# Editing a minibinder against a DjlA N-terminal domain

A tyrosine near the end of a helix marks this site, with a histidine-bearing loop just beyond it and charged residues on the neighbouring helices. The target is a bacterial co-chaperone DjlA N-terminal domain-containing protein, and the binder is a 68-residue minibinder. All structures and outcomes here are computed rather than measured, so any effect on binding may be mistaken.

Target sequence: MDIGLNGFSAAQQRALLELLVLAMYADGHLTTIEDEQLQKLLTAFGHTEEFDRQREFDAAVTRMRPFAQSIQKAKEQALLLADAFTTRSQQKQVYGAVQQMMTSDQHVSSWESTLLSELGLKFRM

Starting binder: QMSQKEIKAMLKRLLKFIEPFADSDEKRARYEEFKELLEKNKYISEEEAEEIYEFIEDVRKEYREKKQ

Modelled complex:
């Protein structure tokens, strides 16, 4: 995960993590590779202790769980989370991170395509 | 190579992630069994880790089939 962390607020970091968890729910797939990428992201956000990373991951999963089985609700939530990112540089970084997460196993579902397309339209990409 | 502690932490995360997809009485019972095993702060054997991972894969596969 090649995300530049300068300029991301704590709220933006949480929104990015939630968006990535949501993307994984759209795929229905959290692999060991994807888990490693999320742990690296959380470390880069300053969560250097496993307990803190586990707490942040658990919170994000709990918050995104209601959207796991409805593409329409997932789309709406993704667009709300996307509102946190206001500069083009941030938006490009977030879009790239979501895209990388969704394509890491070389399999893209119709749910993933829909979610990524909506995010791209939101960010004018 | 991952340590035993790292493997347990990873399995806890993977298991928590698939919880919404454990939607039959059988899958729910197995989910709770594995969650309890990981929470007991015990050594996890290679066989136990594989069993948990296979359950996670089974739940995921069934979910993806439903989504078509």
């Amino acid at each position: 995960m090649d995300i530049g962390l300068n300029g991301f607020s704590a709220a933006q970091q949480r929104a990015l993590l939630e968006l990535l968890v949501l993307a994984m729910y759209a795929d229905g797939h959290l692999t060991t590779i994807e888990d490693e990428q999320l742990q690296k992201l959380l470390t880069a956000f300053g969560h250097t202790e496993e307990f803190d990373r586990q707490r942040e991951f658990d919170a994000a999963v709990t918050r995104m769980r209601p959207f796991a089985q409805s593409i329409q609700k997932a789309k709406e939530q993704a667009l709300l989370l996307a509102d946190a990112f206001t500069t083009r540089s941030q938006q490009k970084q977030v879009y790239g991170a979501v895209q990388q997460m969704m394509t890491s196993d070389q399999h893209v579902s119709s749910w993933e395509s829909t979610l990524l397309s909506e995010l791209g339209l939101k960010f004018r990409m | 190579q991952m340590s035993q502690k790292e493997i347990k932490a990873m399995l806890k995360r993977l298991l928590k992630f698939i919880e919404p997809f454990a939607d039959s009485d059988e899958k729910r019972a197995r989910y709770e069994e594995f969650k309890e095993l990981l929470e007991k702060n015990k050594y996890i054997s290679e066989e136990e880790a594989e069993e948990i991972y296979e359950f996670i894969e089974d739940v995921r596969k069934e979910y993806r089939e439903k989504k078509q």

The binder meets the target through its first and third helices. Each variant makes one edit to the incumbent, the best design so far, and is compared with it.

## Glu19Asn

Glu19, in the binder's first helix, forms a salt bridge with target Arg65. With Glu19Asn, predicted binding suffers. Asparagine only grazes Arg65, and binder Phe17 loses its backbone hydrogen bond to target Tyr25. A shorter, neutral side chain probably makes a poor partner for the arginine. Glu19 stays.

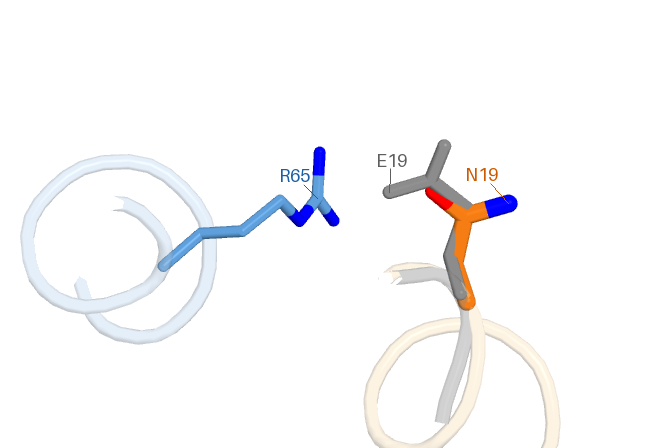
Glu19Asn beside target Arg65, with the old side chain in gray, the new one in orange and target residues in blue. In every panel, a dashed line is a polar contact in that particular model; the discussion ignores those that don't recur across predictions.

## Leu14Phe

Leu14, also in the first helix, rests against Leu30 in the target's loop. If we introduce Leu14Phe, we expect about the same binding. The ring keeps Leu30 and reaches target Thr31 and Asp35, while binder Lys16 gains a hydrogen bond to target Thr62. There seems to be room for phenylalanine, but the added contacts bring no clear benefit, and Leu14 remains.

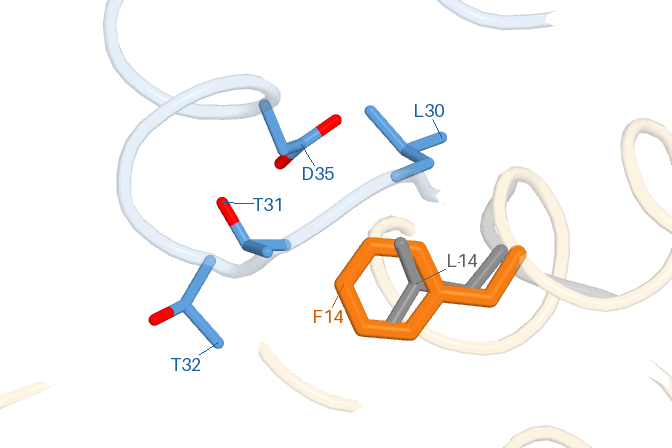
Leu14Phe with target Leu30, Thr31, Thr32 and Asp35.

## Phe17Leu

The binder's Phe17 lies among target Met24, Tyr25, His29 and Leu30, with a backbone hydrogen bond to Tyr25. After Phe17Leu, the interface is predicted to be far less stable. The variant cannot be placed reliably on the target, so there are no new contacts to interpret. Leucine is still hydrophobic, which suggests that the ring's size and flat shape matter. Phe17 is retained.

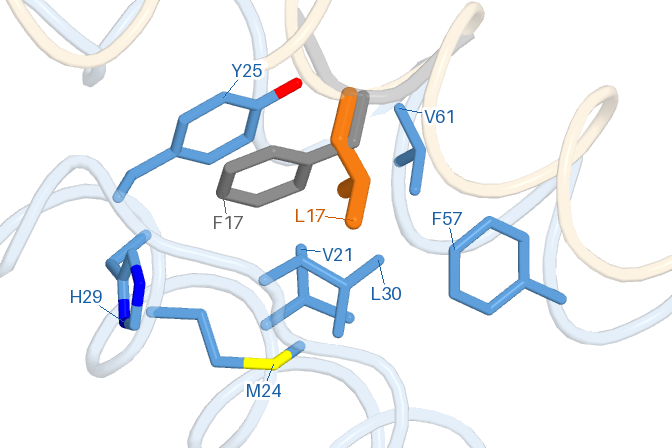
Phe17Leu, overlaid on the incumbent's pose, with target Met24, Tyr25, His29 and Leu30.

## Pro20Val

Pro20, in the first helix, touches target Tyr25, Arg65 and Ala68 and has a backbone hydrogen bond to Gln69. The model says Pro20Val strengthens the interface. Valine contacts only Tyr25 and Ala68 in this structure, so the gain does not come from added partners. It may offer a better nonpolar fit, or steady the helix by supplying the backbone NH that proline lacks. This variant becomes the incumbent.

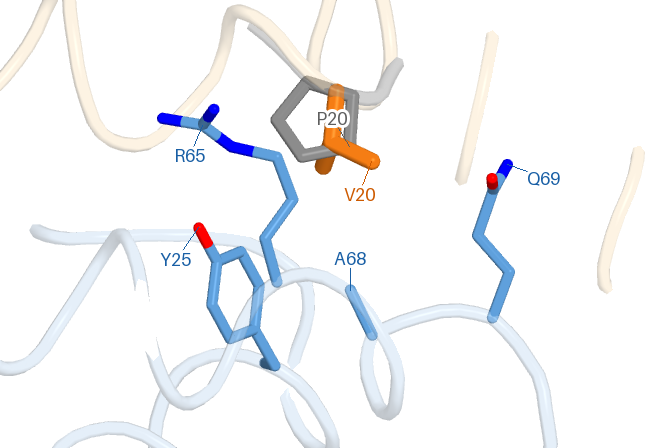
Pro20Val with target Tyr25, Arg65, Ala68 and Gln69.

## Lys16His

The binder's Lys16 lies along target Asp58 and Val61. For Lys16His, computed binding is essentially unaffected. Histidine keeps both neighbours and hydrogen bonds to target Thr62, Arg65 and the Asp58 backbone, while binder Phe21 loses touch with target Ala68. The new bonds may do little more than replace bonds to water. Lys16 stays.

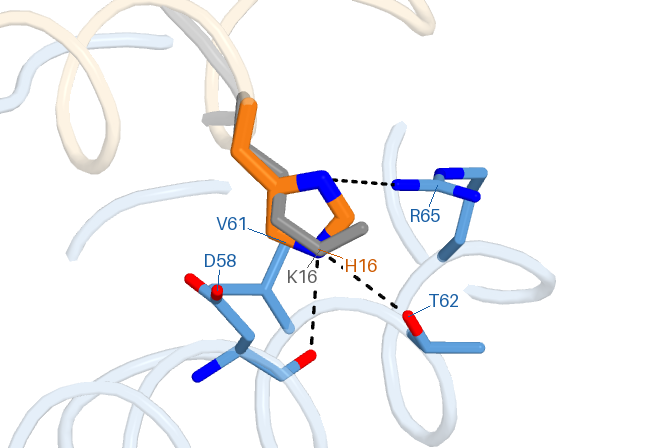
Lys16His with target Asp58, Val61, Thr62 and Arg65.

## Phe17Leu alongside Val20

This edit returns on an incumbent that now carries Val20, where Phe17 still meets target Met24, Tyr25, His29 and Leu30. If we introduce Phe17Leu here, we see much looser predicted binding. This time the variant can be placed: leucine keeps Met24, Tyr25 and Leu30 and reaches target Phe57 and Val61, but gives up His29 and the backbone bond to Tyr25. Both attempts suggest that an aliphatic side chain cannot fill this hollow as the ring does. Phe17 is kept.

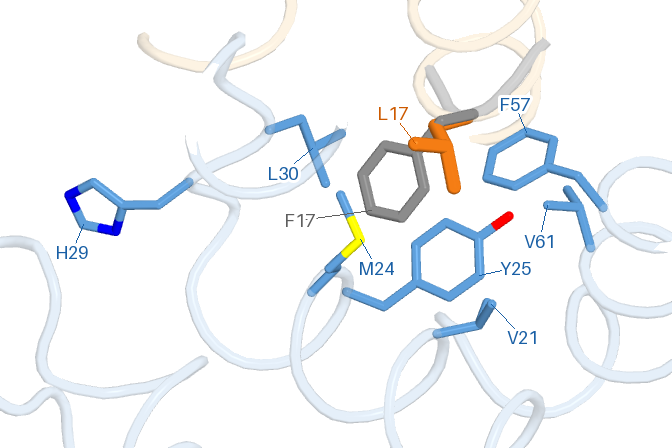
Phe17Leu in the Val20 background, with target Met24, Tyr25, His29, Leu30, Phe57 and Val61.

## Arg13Gly

Arg13, in the first helix, forms a salt bridge with target Asp35, hydrogen bonds to Gln54 and lies against Gln39 and Phe57. The modelled interface after Arg13Gly is much less stable. No dependable bound arrangement emerges. Glycine removes the charge and the whole side chain, and may also loosen the helix; this variant cannot separate those effects. Arg13 stays.

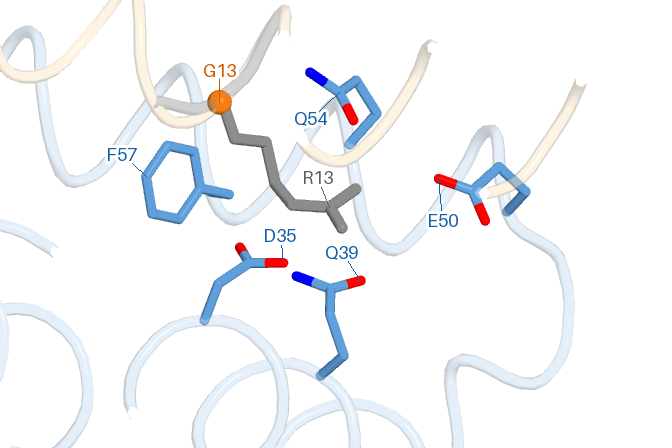
Arg13Gly, overlaid on the incumbent's pose, with target Asp35, Gln39, Glu50, Gln54 and Phe57.

## Phe21Arg

The binder's Phe21 sits against target Tyr25, Ala68 and Gln69. The model says Phe21Arg greatly weakens the interface. Arginine hydrogen bonds to the backbones of Tyr25 and Ala68, but the ring's packing is gone. Binder Phe17 also loses its bond to Tyr25, and binder Lys67 trades contact with target Trp111 for a bond to Ser109. Polar bonds appear to be poor compensation for a broad nonpolar face, and the edit is dropped.

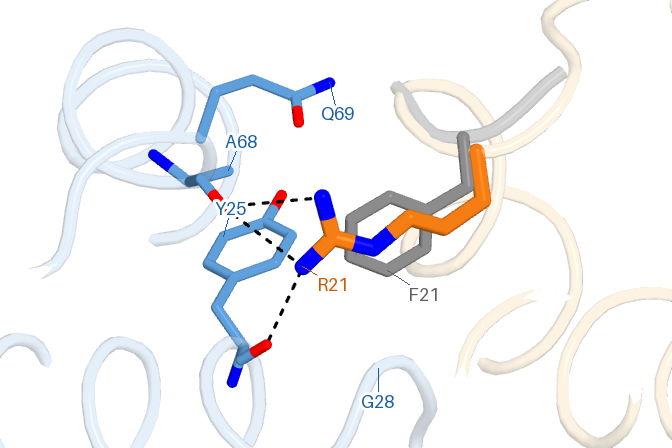
Phe21Arg with target Tyr25, Gly28, Ala68 and Gln69.

## Lys67Arg

Lys67, near the end of the binder's third helix, hydrogen bonds to the backbone of target Ala26 and leans on Trp111. With Lys67Arg, predicted binding improves. Arginine preserves both interactions and adds a bond to the target's Tyr25 backbone. Its branched tip likely suits the carbonyls exposed where this target helix ends. Arg67 joins Val20 in the incumbent.

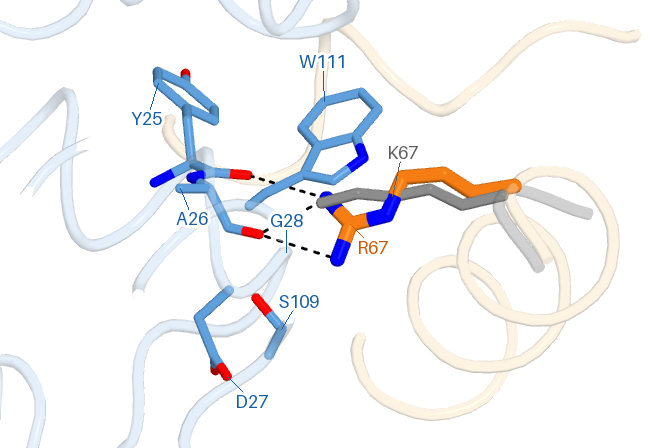
Lys67Arg with target Tyr25, Ala26 and Trp111.

## Leu14Trp

In the incumbent, binder Leu14 contacts target Leu30 and Asp35. If we introduce Leu14Trp, the expected result is far looser binding. The binder shifts on the target, and tryptophan merely brushes His29 and Leu30. Other nonpolar contacts form, but binder Glu19 loses its salt bridge to Arg65, and binder Phe17 and Val20 lose interactions with Tyr25. Since phenylalanine is tolerated, the larger indole probably exceeds the available space. Leu14 remains.

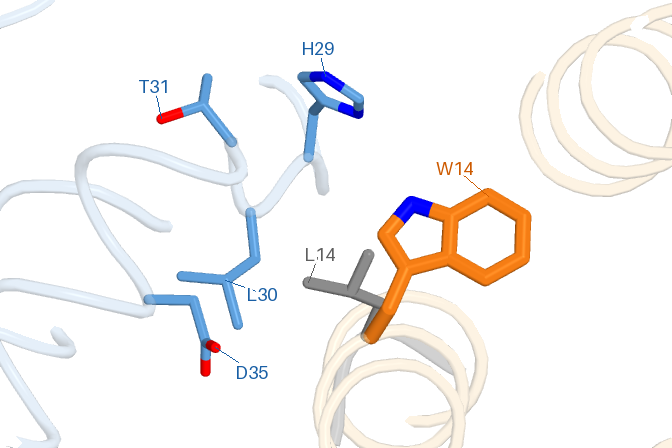
Leu14Trp with target His29, Leu30, Thr31 and Asp35.

## Arg67Trp

The binder's Arg67 bonds to the backbones of target Tyr25 and Ala26 and touches Trp111. After Arg67Trp, the computed interface is less stable. The new ring lies against target Gln69, Ser70, Ile71 and Trp111 but makes neither backbone bond, although binder Tyr63 picks up bonds to the Tyr25 and Ala68 backbones. Lysine, arginine and tryptophan together suggest that position 67 benefits more from donating hydrogen bonds than from bulk. Arg67 stays.

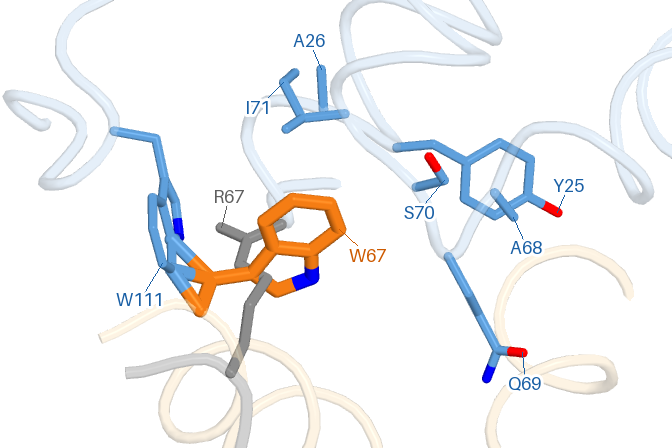
Arg67Trp with target Tyr25, Ala26, Gln69, Ser70, Ile71 and Trp111.

## Phe21Ala

Binder Phe21 now rests on target Tyr25 and Gln69. The model says Phe21Ala weakens the interface severely. Alanine makes no lasting contact with the target, and binder Lys16, Phe17 and Val20 lose their hydrogen bonds to Thr62, Tyr25 and Gln69, respectively. Taken with the arginine variant, this suggests that the ring both covers Tyr25 and helps seat the first helix. Phe21 is retained.

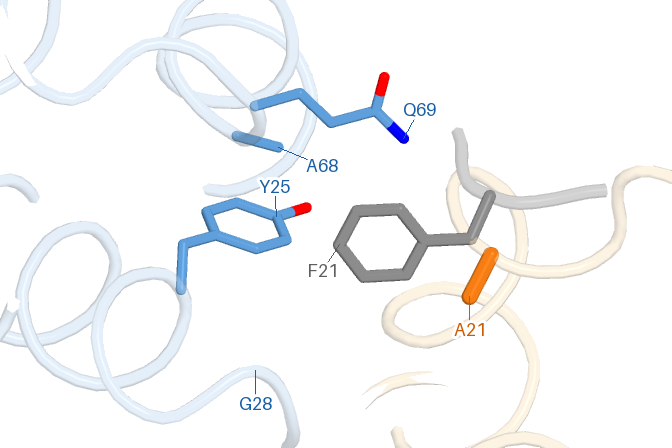
Phe21Ala with target Tyr25, Gly28, Ala68 and Gln69.

## Arg13Lys

Binder Arg13 now pairs with both Asp35 and Glu50 of the target, and still engages Gln39, Gln54 and Phe57. With Arg13Lys, predicted binding suffers badly. Lysine keeps the Asp35 salt bridge and the Phe57 contact but loses the rest. Positive charge alone seems insufficient: arginine's longer reach and broad guanidinium group can serve several partners at once, as neither lysine nor glycine does here. Arg13 stays.

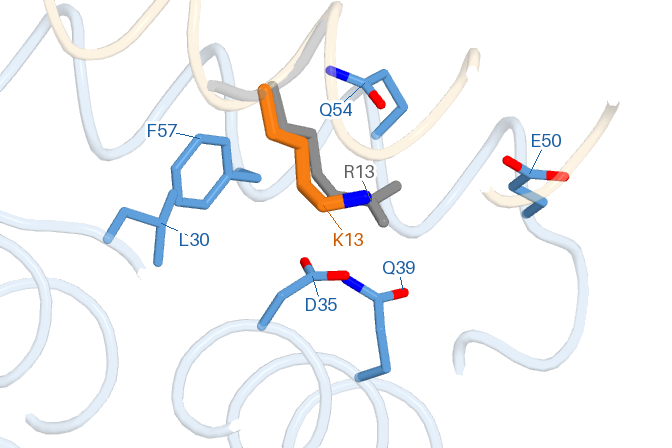
Arg13Lys with target Asp35, Gln39, Glu50, Gln54 and Phe57.

## Glu57Asp

Glu57, in the binder's third helix, makes only glancing contact with target His29. If we introduce Glu57Asp, modelled binding holds roughly steady. The shorter aspartate has no persistent target contact, but there is apparently little to lose in this incumbent. Glu57 remains.

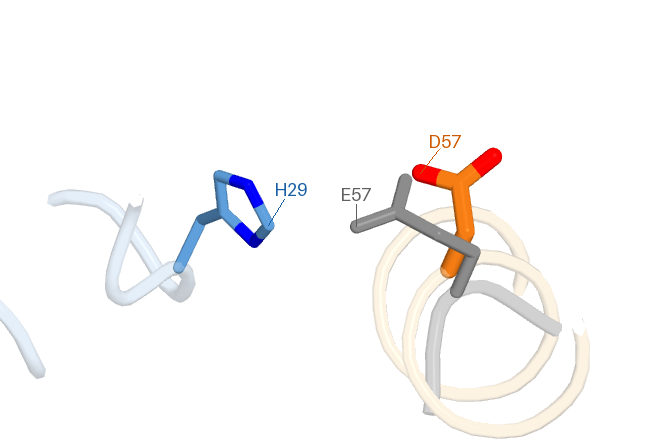
Glu57Asp beside target His29.

## Arg60Gln

Arg60, in the third helix, lies against target Gly28 and His29 and hydrogen bonds to His29. The predicted interface after Arg60Gln is more stable. Glutamine stays against His29 and bonds to the target's Leu30 backbone. Binder Glu57 now contacts His29, binder Tyr63 meets Gly28, and binder Arg64 moves its backbone bond from Asp27 to Gly28, while Phe17 loses His29. The smaller, neutral side chain may let the helix settle more comfortably against this loop. Gln60 enters the incumbent.

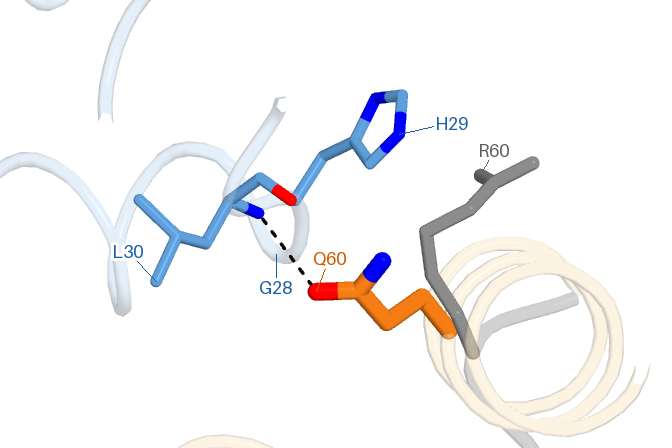
Arg60Gln with target Gly28, His29 and Leu30.

## Ala9Gly

Ala9, early in the binder's first helix, touches target Glu50. The model says Ala9Gly leaves the interface about as strong as before. Glycine only skims target Glu50 and Gln54, so the methyl group probably contributes little. Ala9 stays.

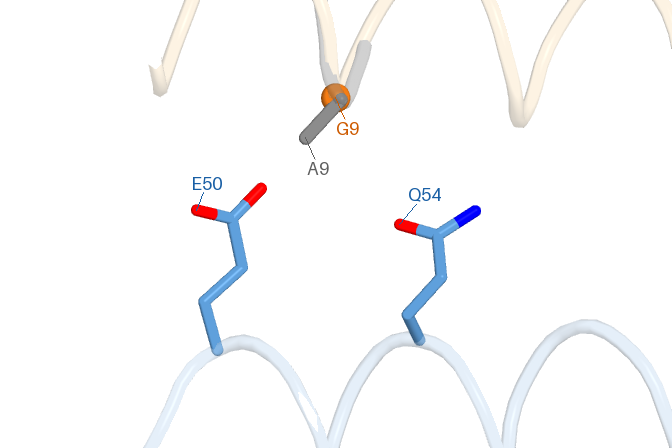
Ala9Gly with target Glu50 and Gln54.

## The final design

The best design carries Pro20Val, Arg60Gln and Lys67Arg. Its interface is modelled with confidence, and its predicted binding is far better than that of the starting design.

Final binder: QMSQKEIKAMLKRLLKFIEVFADSDEKRARYEEFKELLEKNKYISEEEAEEIYEFIEDVQKEYREKRQ

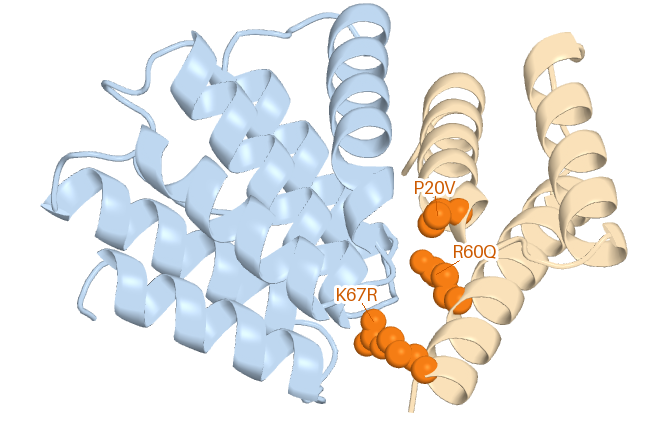
The whole final complex, with the target in pale blue, the binder in pale orange and the side chains that differ from the start as orange spheres.

## What this target wants

The predictions favor an interface carried by binder positions 13, 17 and 21. Position 13 needs arginine to span target Asp35, Glu50 and Gln54. Positions 17 and 21 do best with phenylalanine beside target Tyr25, with Phe17 also covering Met24 and Leu30. Between them, valine is preferred to proline at 20, and glutamate at 19 complements target Arg65.

On the third helix, the predictions favor polar side chains that reach the target's backbone: glutamine at 60 for Leu30, and arginine at 67 for Tyr25 and Ala26. Binder positions 9, 16 and 57 tolerate the substitutions tried, and 14 accepts leucine or phenylalanine.

The changes they argue against are replacing Arg13, even with lysine, giving up either aromatic ring at 17 or 21, exchanging Glu19 for asparagine, and placing tryptophan at 14 or 67.